Biochemist: The target is an Enterococcus protein containing an SseB (enhanced serine sensitivity) C-terminal domain. Its sequence here is: MSIGIPREYPEFFVDKCKKIFKKETKINKAFLLQMVRKNLQKSYLLVIDSKDEDQILPYVSISNKVQKYLGKEDILDIISLNSDFGRNVTKEYNPFYEK

The starting binder is a nanobody, numbered sequentially rather than by an antibody scheme: EVQLVESGGGLVQPGGSLRLSCAASGRTDRLSRVGWFRQAPGQEREFVALIYISFDFTDYSDSAKGRFTISRDNAKNTVYLQMNSLKPEDTGVYFCAALITRRKSYVYWGQGTQVTVSS

This is the structural model for those sequences.
Amino acid sequence: MSIGIPREYPEFFVDKCKKIFKKETKINKAFLLQMVRKNLQKSYLLVIDSKDEDQILPYVSISNKVQKYLGKEDILDIISLNSDFGRNVTKEYNPFYEK
Amino acid sequence: EVQLVESGGGLVQPGGSLRLSCAASGRTDRLSRVGWFRQAPGQEREFVALIYISFDFTDYSDSAKGRFTISRDNAKNTVYLQMNSLKPEDTGVYFCAALITRRKSYVYWGQGTQVTVSS
């Protein structure tokens, strides 16, 4: 599995995320990456720094606000920047959104 | 639709171990993450552990760290919670919950499995 900046950068999705996150006072920073598996299956990875999280499973509310701006077959996972994995995969990249 | 069935609960003495299973069936192709939660009588449901299906990311509550391990078996579409060094305060009904991410994200819950830790 490889992780990096999407080759076909989803500008429309990112622009929508910026607008939504600007209204969400709890989100400080966001990165967008793409994971590519050995079978060439691709998924987007949104790594966020947020002051708030869903009470049941993380980032369900955020997913419901932004997933619709991707294609029907696009997969989106969302993780915390405040995790070892999140910090490691983002350390060489710039955020697309910062408060 | 997704169905989740928990199993592996039971009665165990303090210091003992149990392994819970959460078997997912149905349309699981967009299964993003699975969490374990527990609820003691008269208390709110609390987070225990979380696993992301697509990569090696797990998270634990403070009470679970160092004692519990969440894992998965890709071939069986099953998520496990290994619970070691069990304490009476771990007693409760354990639920698994799954997030399915399509156009809209949906959370599905299992029916729960009872874990009782007492002498």

Where does it sit?

Structural biologist: All structures and binding effects here are computed, not measured. The binder's CDR2 loop covers a hydrophobic target patch of Met35, Leu45, Ile79 and Phe85. CDR1 reaches the target's acidic Glu73 and Asp77, CDR3 meets the target helix bearing Val60, Ser63 and Asn64, and framework aromatics cover target Ile56.

Biochemist: Would the nanobody bind better or worse after Gly35Tyr, in CDR1?

Structural biologist: Far worse, by prediction. The glycine only grazes target Leu57. The tyrosine variant cannot be placed reliably, so contacts offer no explanation.

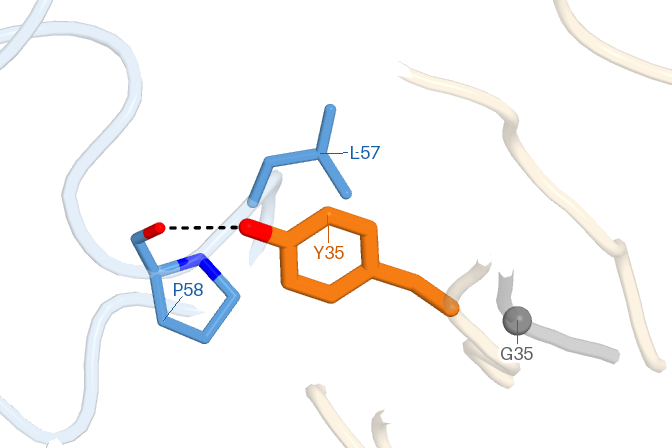
Gly35Tyr, with the old residue gray, the new one orange, and target Leu57 and Pro58 blue. Here and below, any dashes link polar atoms that lie close in one sampled model; the discussion ignores those that don't recur across predictions.

Biochemist: Hypothetically, would Phe55Tyr in CDR2 make binding worse or better?

Structural biologist: Worse, as modelled. Phe55 nestles into the hydrophobic patch. Tyrosine adds hydrogen bonds to target Ser43 and Asp77 but leaves Ile79, and the binder shifts, losing two hydrogen bonds to the target backbone. The patch seems to prefer a nonpolar tip.

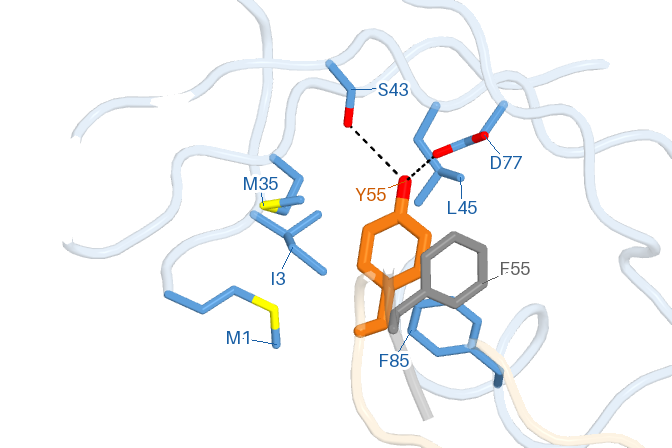
Phe55Tyr among target Met35, Ser43, Leu45, Asp77 and Phe85.

Biochemist: Good or bad for binding: Ser54Arg, next door?

Structural biologist: Good, the prediction says, so it joins the running best. Serine hardly reaches the target. Arginine lies against target Ile75 and forms a salt bridge with Asp77, while its backbone hydrogen-bonds to target Arg37. Length and complementary charge probably both help.

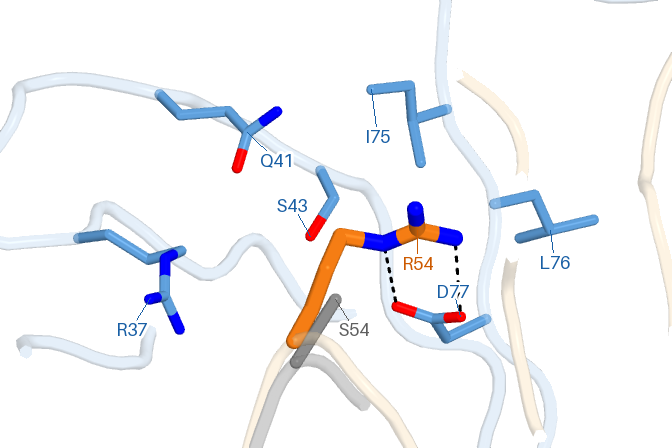
Ser54Arg near target Arg37, Ile75 and Asp77.

Biochemist: Is the Phe57Tyr variant a better binder than the running best?

Structural biologist: Yes, it is predicted to be better, and the edit stays. Either ring at this CDR2 position rests on target Ile79, Ser83 and Phe85, so the contacts leave the gain unexplained.

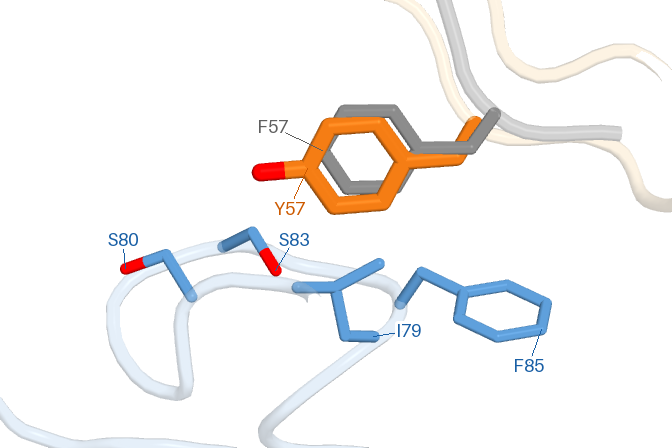
Phe57Tyr beside target Ile79, Ser83 and Phe85.

Biochemist: Judge Leu50Tyr in CDR2 with Leu99Ile and Ser105Trp in CDR3: does binding drop?

Structural biologist: Yes, predicted binding drops sharply. Position 50 trades target Pro58 for Gln55, Ile99 adds target Ile56, and Trp105 adds target Val60, Gln67 and Ile78. But the binder shifts, and its Arg33 loses target Pro58. Added bulk may displace it, though no single edit can be blamed.

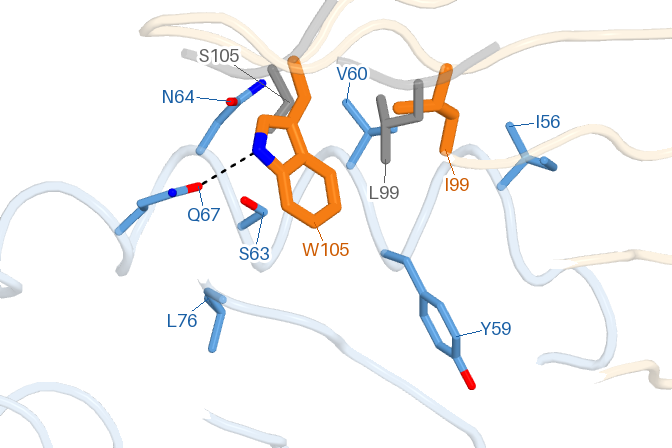
Ser105Trp and Leu99Ile near target Ile56, Val60, Ser63 and Gln67.

Biochemist: What happens to affinity with Ser105Thr?

Structural biologist: Predicted affinity falls. Threonine keeps serine's hydrogen bonds to target Ser63 and Asn64 and adds packing against Val60 and Ser63. Binder Arg33, however, stops resting on target Pro58, which may offset that.

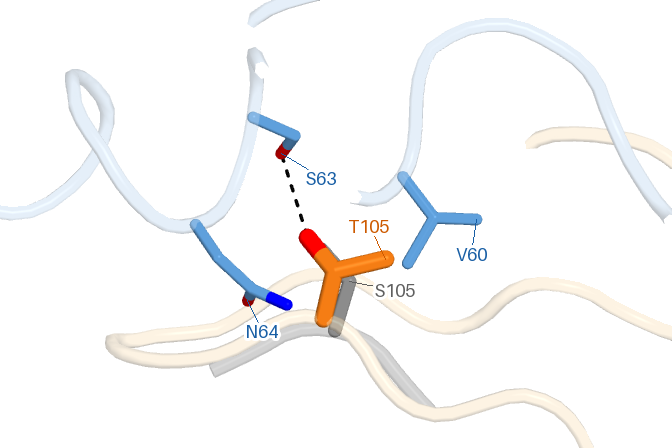
Ser105Thr beside target Val60, Ser63 and Asn64.

Biochemist: Would binding be better or worse after Arg33Lys and Gly35Tyr together in CDR1?

Structural biologist: Much worse, as computed. Tyr35 now reaches target Gln55 and Ile56, while position 33 switches its hydrogen bond from the target backbone at Pro58 to Ile78. Packing against target Leu57, Pro58 and Ile75 is lost, perhaps outweighing the additions.

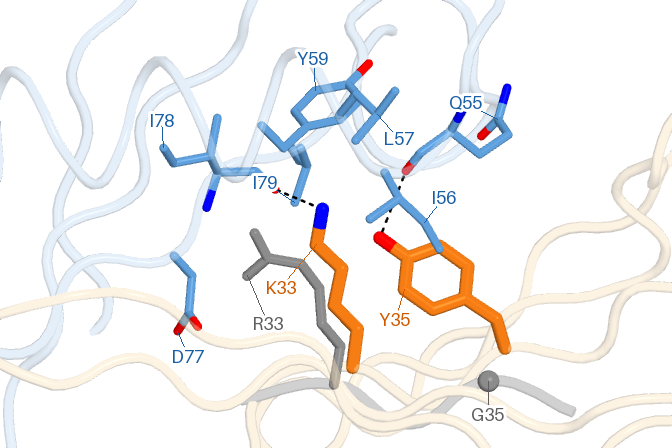
Arg33Lys and Gly35Tyr near target Gln55, Ile56 and Ile78.

Biochemist: Would Arg33Lys alone make the binder worse or better?

Structural biologist: Worse, by prediction. Lysine preserves arginine's contacts with target Pro58, but neighbouring binder Ser32 loses its hydrogen bond to target Asp77. The cost may be indirect.

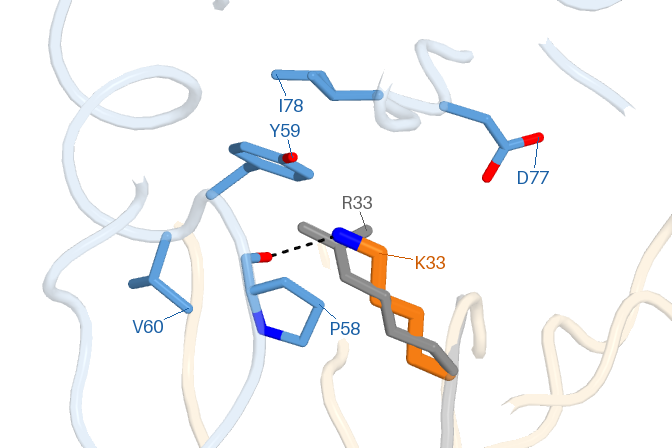
Arg33Lys near target Pro58 and Asp77.

Biochemist: Good or bad: Arg103Glu with Ser105Thr, both in CDR3?

Structural biologist: Bad for predicted binding. Position 103 only skims target Gln67 and Lys68 with either charge. Thr105 again adds target Val60 while binder Arg33 loses packing on target Pro58. This resembles Ser105Thr alone, leaving glutamate's role unclear.

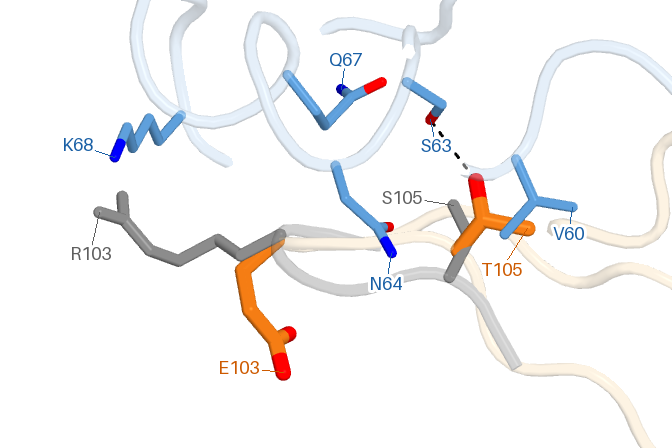
Ser105Thr and Arg103Glu along target Val60, Ser63, Gln67 and Lys68.

Biochemist: Does the variant with Gly35Tyr, Leu99Met and Ser105Thr beat the running best?

Structural biologist: Yes, it is predicted to bind better, and all three edits carry forward. Tyr35 hydrogen-bonds to the backbone of target Gln55 and leans on Gln55 and Ile56. Position 99 moves from target Val60 to Tyr59, while Thr105 picks up Val60. Binder Arg33 exchanges target Pro58 for Gln55 and Tyr59. Two of these edits fare poorly alone, so flexible methionine may let them fit together, but its contribution is not isolated.

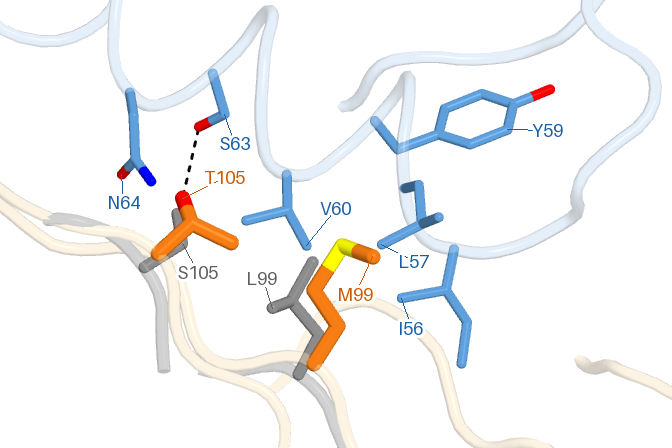
Ser105Thr and Leu99Met beside target Tyr59, Val60 and Ser63.

Biochemist: What happens to affinity when Arg103Glu is now introduced alone?

Structural biologist: Computed affinity falls steeply. Arginine just brushes target Gln67 and Lys72, and glutamate only Gln67, yet binder Arg33 loses target Gln55 and Tyr59. The charge reversal may unsettle the interface from a distance.

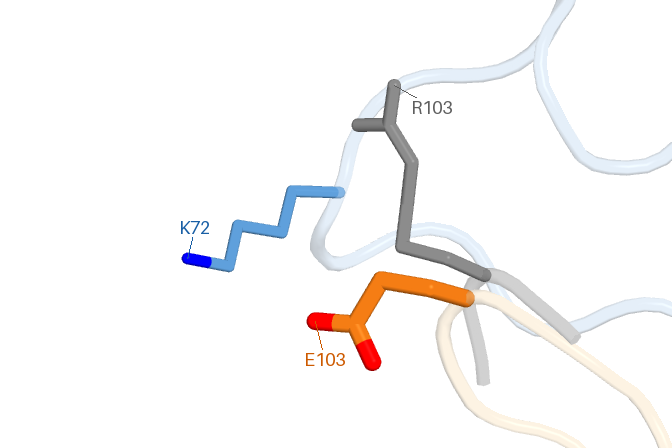
Arg103Glu near target Lys72.

Biochemist: Judge Arg103Asp: does binding drop?

Structural biologist: Yes, it is predicted to drop a long way. No dependable placement emerges, so there are no contacts to compare, but the two acids together suggest that negative charge is unwelcome here.

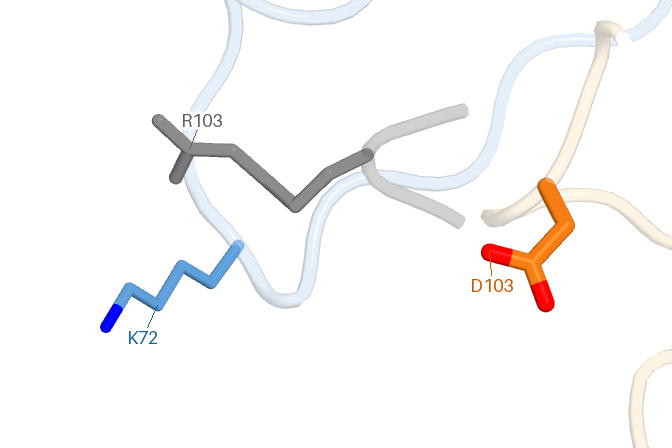
Arg103Asp, overlaid on the earlier design's pose, near target Lys72.

Biochemist: Would binding be better or worse after Phe55Gly and Asp59Asn in CDR2, plus Val107Thr in CDR3?

Structural biologist: Far worse, as modelled, with no trustworthy pose. Beforehand, Phe55 fills the hydrophobic patch, Val107 covers target Ile56 and Asp59 grazes target Gln55. Stripping nonpolar surface is a plausible cause, though the edits cannot be separated.

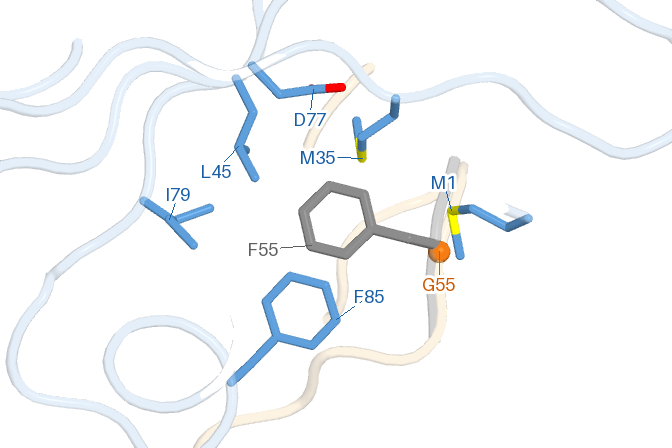
Phe55Gly, overlaid on the earlier design's pose, among target Met35, Leu45, Ile79 and Phe85.

Biochemist: Hypothetically, would Arg30Pro in CDR1, with Tyr52Thr and Phe55Ile in CDR2, make it worse or better?

Structural biologist: Much worse, by prediction. Proline gives up arginine's hydrogen bond to the backbone of target Lys72 and its contact with Ile75. Thr52 loses target Ile78 and scarcely reaches Ile79. Ile55 keeps part of the patch but loses target Met1, Leu45 and Asp77. Any of these losses could matter.

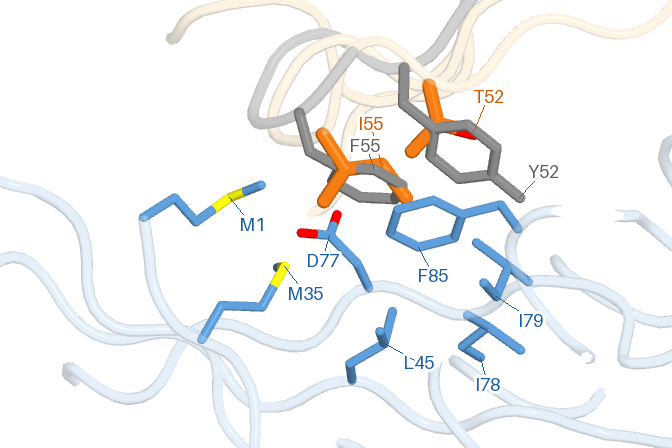
Phe55Ile and Tyr52Thr near target Leu45, Ile78, Ile79 and Phe85.

Biochemist: Good or bad for binding: Leu50Ile with Phe55Leu?

Structural biologist: Good, as predicted, and both enter the running best. Position 50 gives up a marginal touch on target Gln55. Leu55 retains all of phenylalanine's contacts except target Met1, so the patch apparently needs no aromatic ring. Binder Arg54 and Tyr57 gain hydrogen bonds to target Arg37 and Asp84 respectively, while binder Tyr52 loses one to target Ile78. Neither edit can take sole credit.

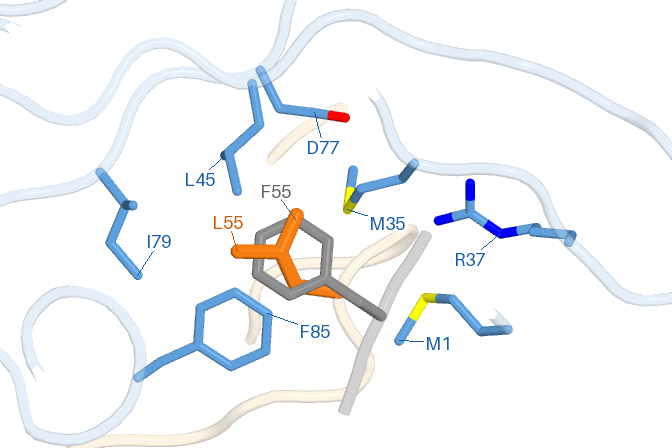
Phe55Leu among target Met35, Leu45, Asp77, Ile79 and Phe85.

Biochemist: Is the version with Thr105Leu and Val107Tyr better than the running best?

Structural biologist: No, it is expected to be a far poorer binder. Leucine lacks the hydroxyl that bonds to target Ser63. Tyr107 spreads from target Ile56 onto Leu57 and Val60, but binder Arg33 loses its bond to target Gln55. Lost hydrogen bonding and crowding may both contribute.

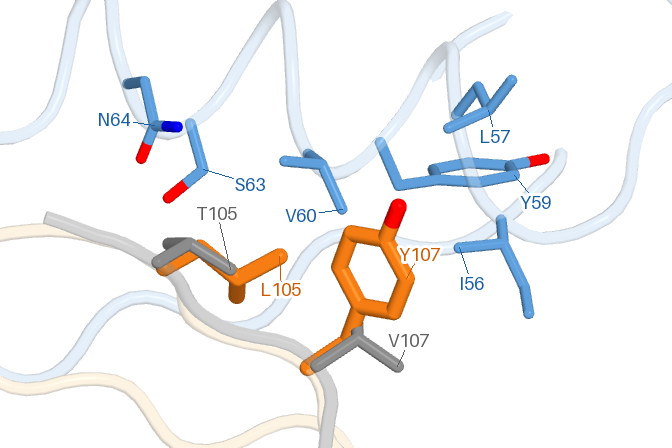
Thr105Leu and Val107Tyr along target Ile56, Leu57, Val60 and Ser63.

Biochemist: Judge Thr101Lys in CDR3: does binding drop?

Structural biologist: Yes, modelled binding drops heavily. Threonine lightly touches target Ser63, Gln67 and Leu76, and lysine hydrogen-bonds to all three. Yet binder Arg30 loses target Ile75, and binder Arg33 loses target Gln55 and Tyr59. The new bonds seem to come at CDR1's expense.

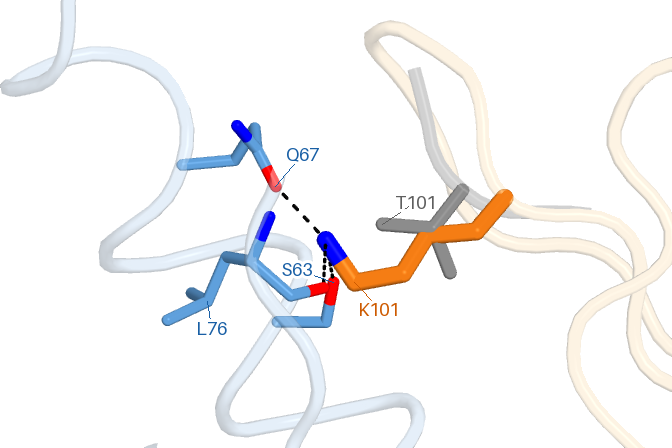
Thr101Lys near target Ser63, Gln67 and Leu76.

Biochemist: What happens to affinity with Arg103Tyr?

Structural biologist: Predicted affinity holds about steady, so the running best keeps arginine. Both side chains merely skim the target around Gln67, and positive charge appears dispensable here.

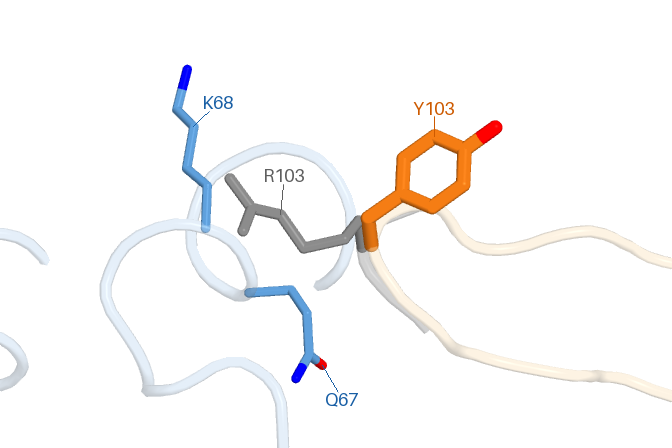
Arg103Tyr near target Gln67 and Lys68.

Biochemist: Which design is best overall?

Structural biologist: The one carrying Gly35Tyr, Leu50Ile, Ser54Arg, Phe55Leu, Phe57Tyr, Leu99Met and Ser105Thr. It has a confidently modelled interface and is predicted to bind far better than the start: EVQLVESGGGLVQPGGSLRLSCAASGRTDRLSRVYWFRQAPGQEREFVAIIYIRLDYTDYSDSAKGRFTISRDNAKNTVYLQMNSLKPEDTGVYFCAAMITRRKTYVYWGQGTQVTVSS

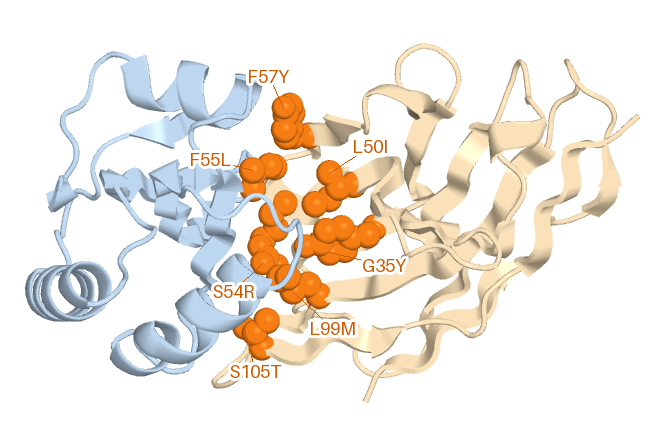
The final complex, with the target pale blue, the binder pale orange and the changed side chains as orange spheres.

Biochemist: So what does this target want from a binder?

Structural biologist: The predictions favor a nonpolar side chain such as leucine at binder position 55, seated in the hydrophobic patch and flanked by Tyr52 and Tyr57, with Arg54 pairing with target Asp77. Along the target stretch from Gln55 to Asn64, they favor binder Tyr35, Met99 and Thr105 as a set, keeping a small hydroxyl-bearing residue at 105. Binder Arg30 and Arg33 hold the target backbone, while binder Phe37, Val107 and Trp109 cover target Ile56.

They disfavor tyrosine at binder position 55, lysine at 33 or 101, acids at 103 and, judging only from combined edits, bulk at 105. Added contacts tend not to pay when they loosen existing ones.